# A helical minibinder on a carbon storage regulator

The surface in question was a stretch of beta strands and adjoining loops on a carbon storage regulator from an unclassified Thioalkalivibrio, possibly one domain of the protein. Its partner was a 63-residue helical minibinder. Nobody measured binding here; every structure and outcome came from computer prediction.

Target sequence: MNDASKADDGRSTLALTRRPGEAICIGPDVRVTYSVGSSGPRIMVEAPRDMPVRRESLLPDPATLEREAEEAAEQGDPEYIGPISTLVLGVGGGERVHLGRPGLDVELAISPRSADAARFAITAPRELTILRDELAEDLAAA

Starting binder: QLKDFKNLSHKEIKKLLKKIDKRAKKLSKKNKKKVDYFIYYIGKSGRFTKKGFKRFWKYVKSL

Folding the sequences together gives this model.
């Protein structure tokens, strides 16, 4: 048999439901928190600074929005960021977010389940533990 | 000290975003998208700090 399983990328997928304010821990360094903002669903991603976070969908004309935001922002303060960075981004139904290397590291797909709840499908390397945040705190305290 | 430029805590960011969302609730769809992009920009630029949020709040109020 010359069958090589190239489709097995060493990752597995966990699905779970989160309500606003609830979070998921992915491995030792990543926490993703669900919320609903004024424009719809959002996530807050806390991850190591060197881990890229990329949303697959784009806002219309990102260059125009970025220019307007920069013009509105005050200039000049030094920016010191610790080893963890925090990113807050909107997600629509079926939105995918990539943490780290696409296809190799973490992917999140977020879809609404009810007025205030969403289903998360989290694909990550099998060696990374995925836990509801409330359970991860209990394990750290042990 | 540079401690005032450290990232806000998880709970602090959640609280401040709720404040932003209350203000943004009545904005047009276009301006709500600008707020969403500015939230993204603040995070991307590493400015989820007390000073960064003061600037963000000022921007939201200008809309």
């Amino acid at each position: 048999m010359n069958d090589a399983s190239k489709a097995d990328d060493g990752r597995s997928t966990l699905a779970l439901t989160r309500r606003p304010g609830e979070a998921i821990c992915i491995g030792p360094d990543v926490r993703v928190t669900y919320s609903v903002g004024s424009s719809g669903p959002r996530i807050m991603v806390e991850a190591p600074r060197d881990m890229p976070v990329r949303r697959e969908s784009l806002l219309p004309d990102p260059a125009t929005l970025e220019r307007e935001a920069e013009e509105a922002a005050e200039q000049g303060d030094p920016e010191y960021i610790g080893p963890i960075s925090t990113l807050v981004l909107g997600v629509g139904g079926g939105e995918r977010v990539h943490l780290g290397r696409p296809g190799l590291d973490v992917e999140l797909a977020i879809s609404p389940r009810s007025a205030d709840a969403a289903r998360f499908a989290i694909t990550a390397p099998r060696e990374l533990t995925i836990l509801r945040d409330e359970l991860a705190e209990d394990l750290a305290a042990a | 000290q540079l401690k005032d430029f450290k990232n806000l805590s998880h709970k602090e960011i959640k609280k401040l975003l709720k404040k932003i969302d209350k203000r943004a609730k009545k904005l047009s769809k276009k301006n709500k998208k600008k707020v969403d992009y500015f939230i993204y920009y603040i995070g991307k630029s590493g400015r989820f700090t007390k000073k960064g949020f003061k600037r963000f709040w000022k921007y939201v109020k200008s809309l």

A script chose the replacements, and each trial built on the best design so far, the current lead.

## The two long helices against the strands

Trial 1 made K14M+F38Y+K44R+G46N in the starting binder, which had no reliable pose and so no contacts to describe. With these built in, the target was predicted to find a tighter partner, and the variant became the current lead. M14 packed on target T33 and M44. R44 lay against target L87 and hydrogen-bonded to the backbone of target V53, while N46 packed on target Y80 and joined it backbone to backbone. Y38 made no lasting contact, and no single replacement could claim the gain.

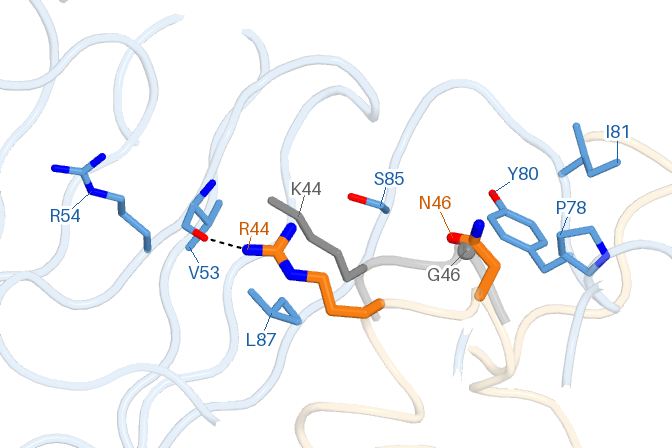
G46N and K44R near target V53, Y80 and L87, with old side chains gray, new ones orange and target residues blue. Dashes in these pictures mark polar contacts in a single prediction; the discussion ignores those that don't recur across predictions.

Trial 2 was Y40E alone, removing a tyrosine that rested on target P60, L65 and L87. This seemed to help predicted binding, and it was kept. E40 formed a salt bridge with target R55 and packed on target L89. The pose shifted too: binder D21 reached target S38 and binder D36 paired with target R42, while contacts with target T33, E68 and Y80 were lost. An acid probably suited the nearby arginine, though the new seating may also have contributed.

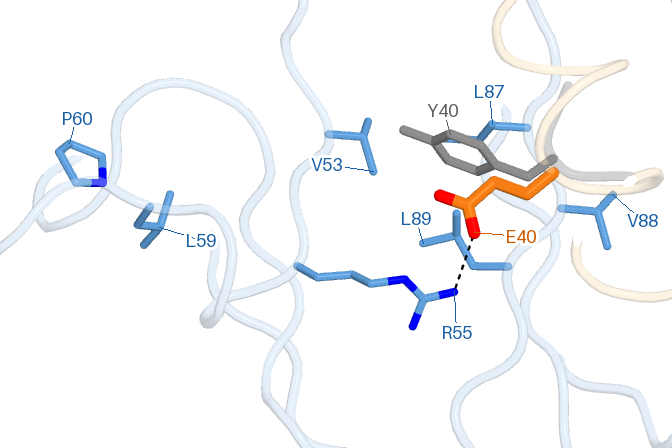
Y40E with target R55, P60, L87 and L89.

Trial 3 combined H10M+M14L+D36K+R44Y. H10 had touched target T33, M44 and E46, hydrogen-bonding to the last, and M14 had touched target M44. D36 had bonded to target S39 and R42, and R44 had met target V53 and L87. Of the two designs, the current lead was by far the better predicted binder. The variant had no dependable pose. One suspect was lysine 36, which would bring a positive charge toward target R42.

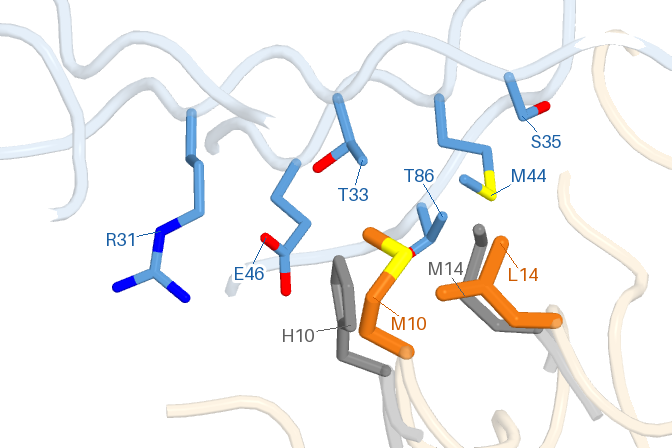
H10M and M14L with target T33, M44 and E46.

Trial 4 tried M14I+D36K+E40D+N46D, changing the methionine on target M44, the acids paired with target R42 and R55, and an asparagine that grazed target R49 and S85. The target was expected to find this a much looser partner, and it was dropped. The model could not place it with confidence, perhaps because one acid was reversed in charge and the other shortened.

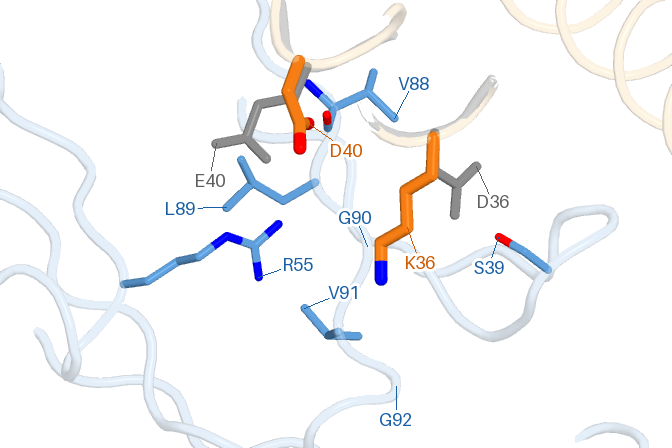
E40D and D36K laid onto the earlier pose, near target S39, R55 and L89.

Trial 5 was E40D+F48V. E40 had met target R55 and L89, and F48 had covered target T86 and V88. The pair seemed to hurt predicted binding badly and was discarded. No convincing pose emerged. Aspartate keeps the charge with less reach, and valine stays nonpolar with less surface, so either shortening could have mattered.

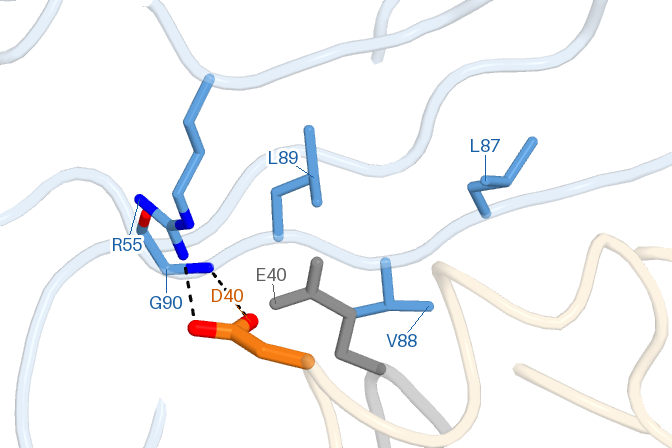
E40D with target R55, L87 and L89.

## The first helix and the outer surface

Trial 6 made L2P+H10A+Y59F. Only H10 had steadily touched the target, at T33, M44 and E46. Between the current lead and this variant, the model favored the variant, which took over. A10 simply packed on target E46, and P2 and F59 stayed clear. The histidine's hydrogen bond was apparently dispensable, but the contacts did not explain the gain.

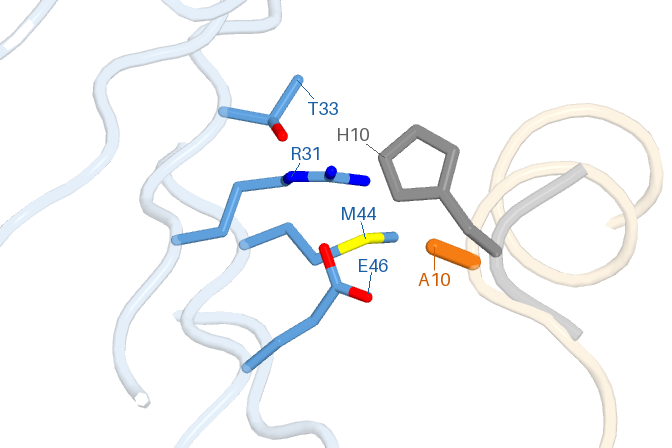
H10A with target T33, M44 and E46.

Trial 7 put K51R+W57M into the third helix, where neither old residue had a steady target contact. The target was predicted to gain a tighter partner, and both were retained. The new residues also stayed off the interface, so any effect was presumably indirect.

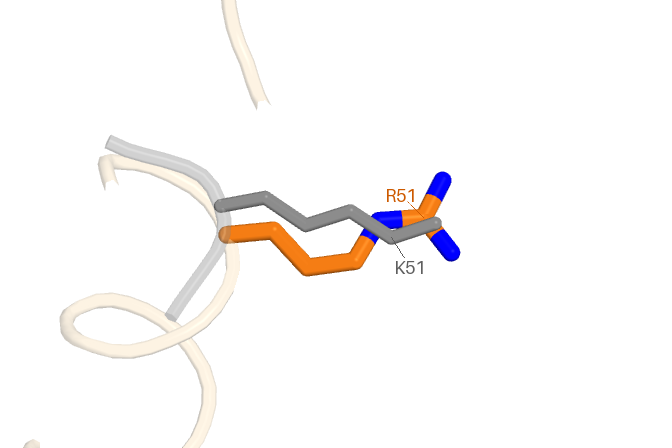
K51R, with no target residue close enough to draw.

## Packing along the strands

Trial 8 was M14D+R44E. M14 had rested on target M44, while R44 had packed on target L87 and hydrogen-bonded with target R49 and V53. These appeared very harmful to predicted binding, and the current lead stood. D14 only brushed target M44, and E44 only brushed target L87. A carboxylate is a poor neighbor for methionine, and glutamate cannot donate a side-chain hydrogen bond to a backbone carbonyl as arginine can, so both were plausible causes.

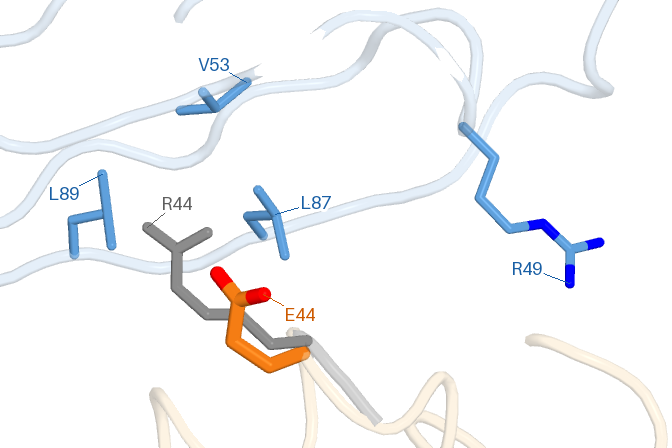
R44E with target R49, V53 and L87.

Trial 9 combined I13V+I39Y+S45F+F48W. I13 had packed on target M44 and T86, I39 on target V88, and F48 on target T86 and V88; S45 had skimmed target R49. The better computed binder, by a wide margin, was the current lead. The variant found no settled position. Enlarging three side chains while trimming another may have spoiled a close fit.

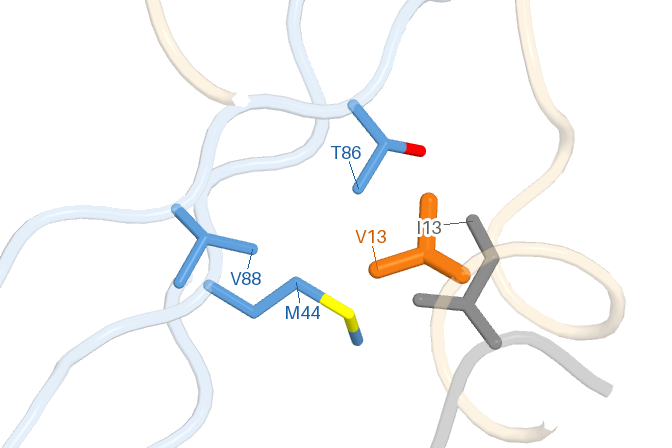
I13V with target M44, T86 and V88.

## The serine loop and its surroundings

Trial 10 made D21A+A24V+N46G+F48A. D21 had packed on target G37 and S38, hydrogen-bonded to that serine's side chain and backbone, and paired with target R42. A24 had grazed target S38, N46 had touched target R49, and F48 had covered target T86 and V88. The target was predicted to hold this variant far more loosely, and it was set aside. Its pose was unreliable, plausibly because it shed both a polar anchor and an aromatic one.

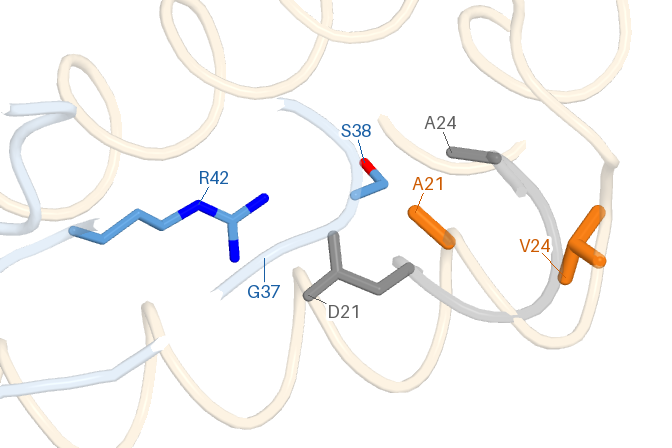
D21A and A24V laid onto the earlier pose, beside target G37, S38 and R42.

Trial 11 tried A10E+D21E+A24L+E40S, altering the alanine on target E46, both residues facing target S38, and the partner of target R55. The set seemed to damage predicted binding severely and was not kept. No trustworthy complex formed. Glutamate 10 may have repelled target E46, and serine 40 could not supply a salt bridge.

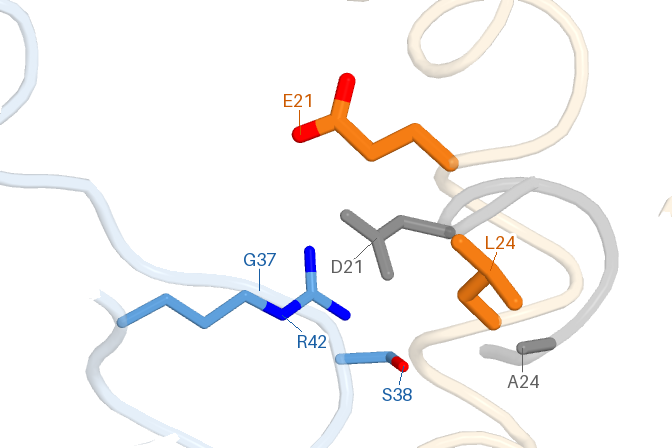
D21E and A24L laid onto the earlier pose, beside target G37, S38 and R42.

## Around the second helix

Trial 12 was Q1S+I42L+R47E+K50L, all at positions without steady target contact. Of the two designs, the variant was the better predicted binder and became the current lead. None of the new residues engaged the target. Reducing the binder's considerable positive charge might have helped near the target's arginines, but the contacts offered no explanation.

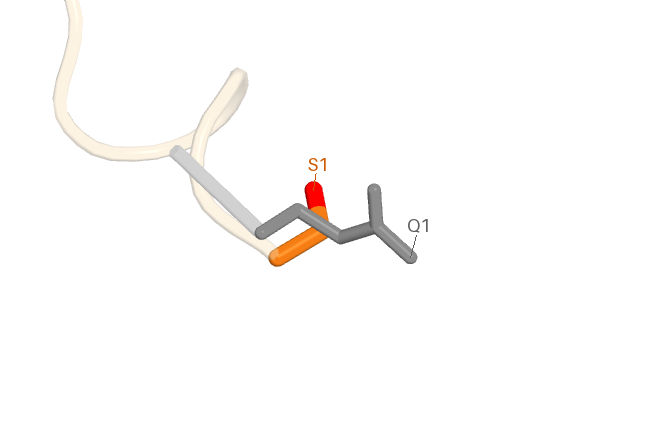
Q1S, with no target residue within drawing range.

Trial 13 combined A24G+I39V+E40D+N46Q. A24 and N46 had lightly touched target S38 and R49 respectively, I39 had packed on target V88, and E40 had met target R55 and L89. The target was expected to find a far looser partner, so nothing was carried forward. The pose became uncertain. This was the third setback involving E40D, suggesting that reach mattered, although it was never tested alone.

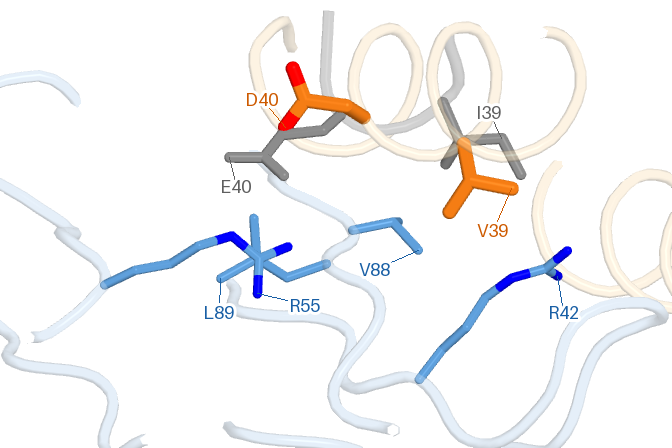
E40D and I39V laid onto the earlier pose, near target R55, V88 and L89.

Trial 14 made D21E+R44K, preserving both charges. D21 had gripped target G37, S38 and R42, and R44 had met target V53 and L87. The pair seemed to hurt modelled binding greatly and was rejected. E21 reproduced the aspartate's contacts. K44, however, lost target V53 and L87, making only a backbone hydrogen bond to target R49, and binder K32 left target S39. That pointed toward arginine's longer, branched tip mattering beyond its charge.

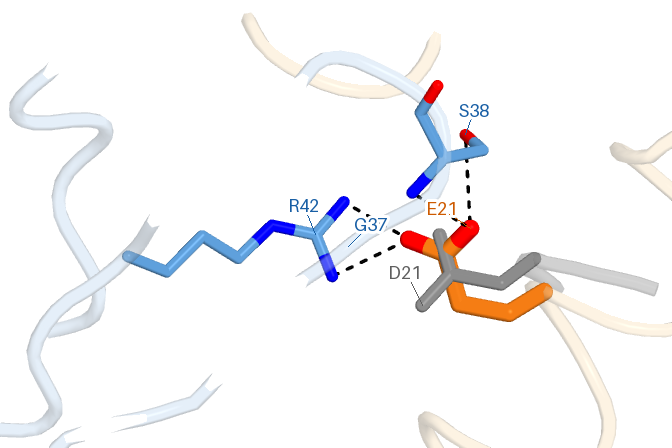
D21E with target G37, S38 and R42.

Trial 15 was R23E+Y37E+S45N, replacing residues with no persistent hold on the target. The predicted comparison went to the variant, which became the current lead. The new residues had no steady contacts either. The binder had again become less positive, but this remained only a possible reason.

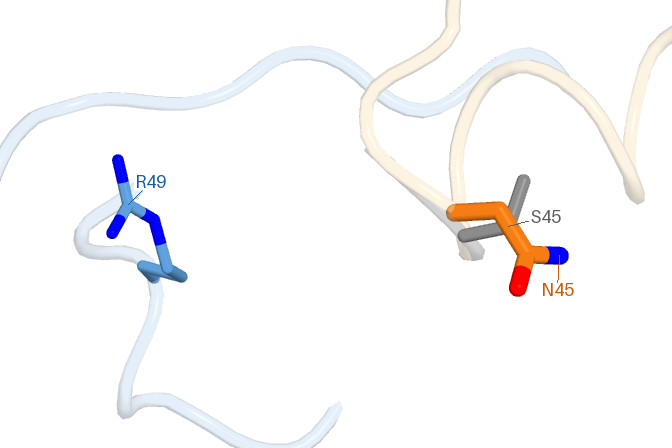
S45N near target R49.

## Around target V88

Trial 16 tried A10F+L17F+D36R+I39F. A10 had touched target E46, L17 and I39 had both packed on target V88, and D36 had bonded to target S39 and R42. The target was predicted to find this a much weaker partner, and it was abandoned. It had no credible pose. The added rings may have crowded the interface, and arginine 36 would have faced a like charge.

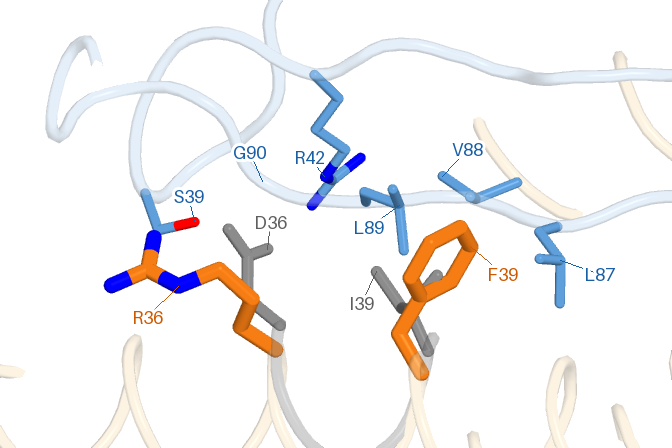
D36R and I39F laid onto the earlier pose, near target S39, R42 and V88.

Trial 17 made A10R+M14L+L17F+I39P, where the old residues had packed on target E46, M44 and, for the last two, V88. These appeared to cost a great deal of predicted binding, and the current lead remained. The model gave no firm placement. Arginine might have complemented target E46, but any benefit could have been masked by proline disrupting the second helix.

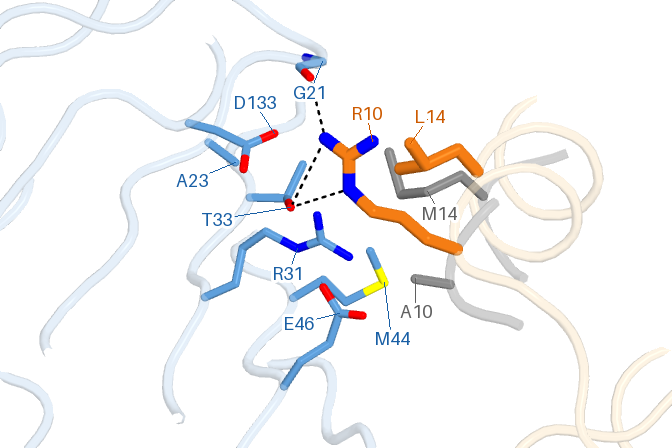
A10R and M14L with target T33, M44 and E46.

Trial 18 was L17Q+E40F+R44K. L17 had rested on target V88, E40 on target R55 and L89, and R44 on target V53 and L87. The current lead was much the better predicted binder and stayed. Q17 touched target R42 instead, while F40 and K44 both packed on target L87. Binder A10 lost target E46, and binder D21 lost its packing and side-chain bond with target S38. The new packing apparently could not make up for these losses and the missing links to target R55 and V53.

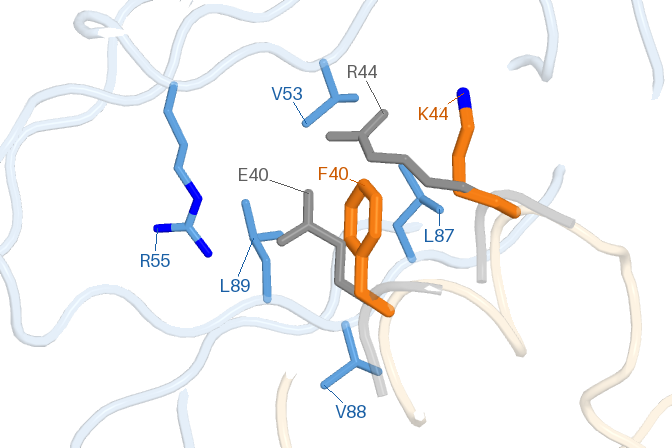
E40F and R44K with target V53, R55, L87 and L89.

Trial 19 made only L17P, replacing the leucine on target V88. The target was predicted to find a far looser partner, and the replacement was dropped. No reliable pose survived. Proline lacks a backbone hydrogen-bond donor, so it probably distorted the first helix as well as removing the leucine's packing.

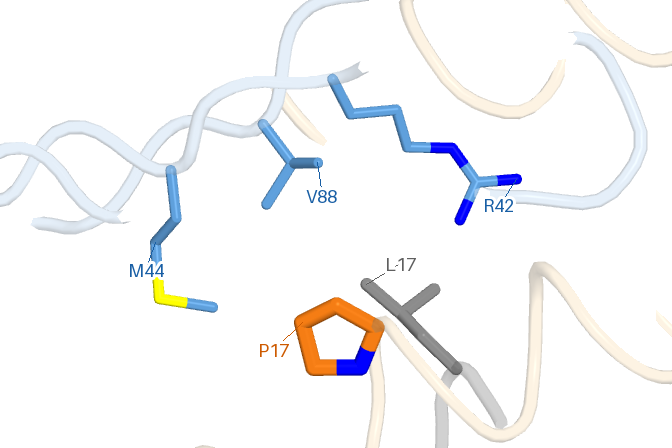
L17P laid onto the earlier pose, near target R42, M44 and V88.

## What this target wants

The best design came from trial 15 and carried the replacements of trials 1, 2, 6, 7, 12 and 15. It was predicted to bind far better than the start, with a confidently modelled interface.

Final binder: SPKDFKNLSAKEIMKLLKKIDKEAKKLSKKNKKKVDEYIEYLGRNNEFTLRGFKRFMKFVKSL

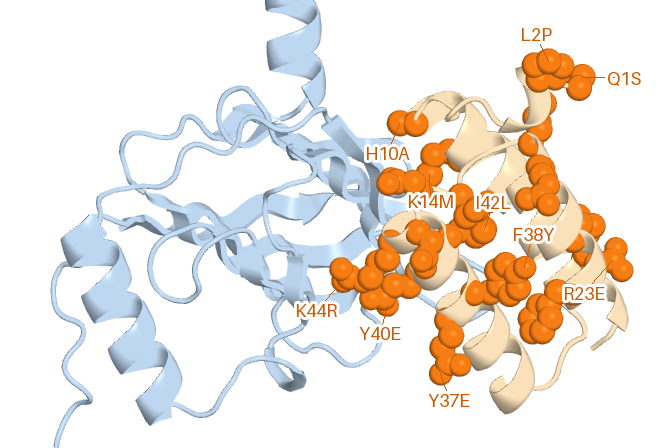
The final complex, with the target pale blue, the binder pale orange and side chains differing from the start as orange spheres.

The predictions favored a nonpolar core on the strands: binder I13 and M14 on target M44, binder L17 and I39 on target V88, and binder F48 across target T86 and V88. A small alanine sufficed at binder position 10, against target E46.

Around that core, they favored acids facing arginines: binder D21 and D36 at target R42, and binder E40 at target R55. D21 and D36 also hydrogen-bonded to the target's S38 and S39, where binder K32 packed. Binder position 44 did best as arginine, reaching the backbone of target V53 over target L87.

The predictions argued against proline within the contacting helices, positive charge at binder position 36, a shorter acid at 40, lysine at 44, and resizing the nonpolar core. Most of these warnings came from combined replacements; only the gain from Y40E and the loss from L17P were isolated.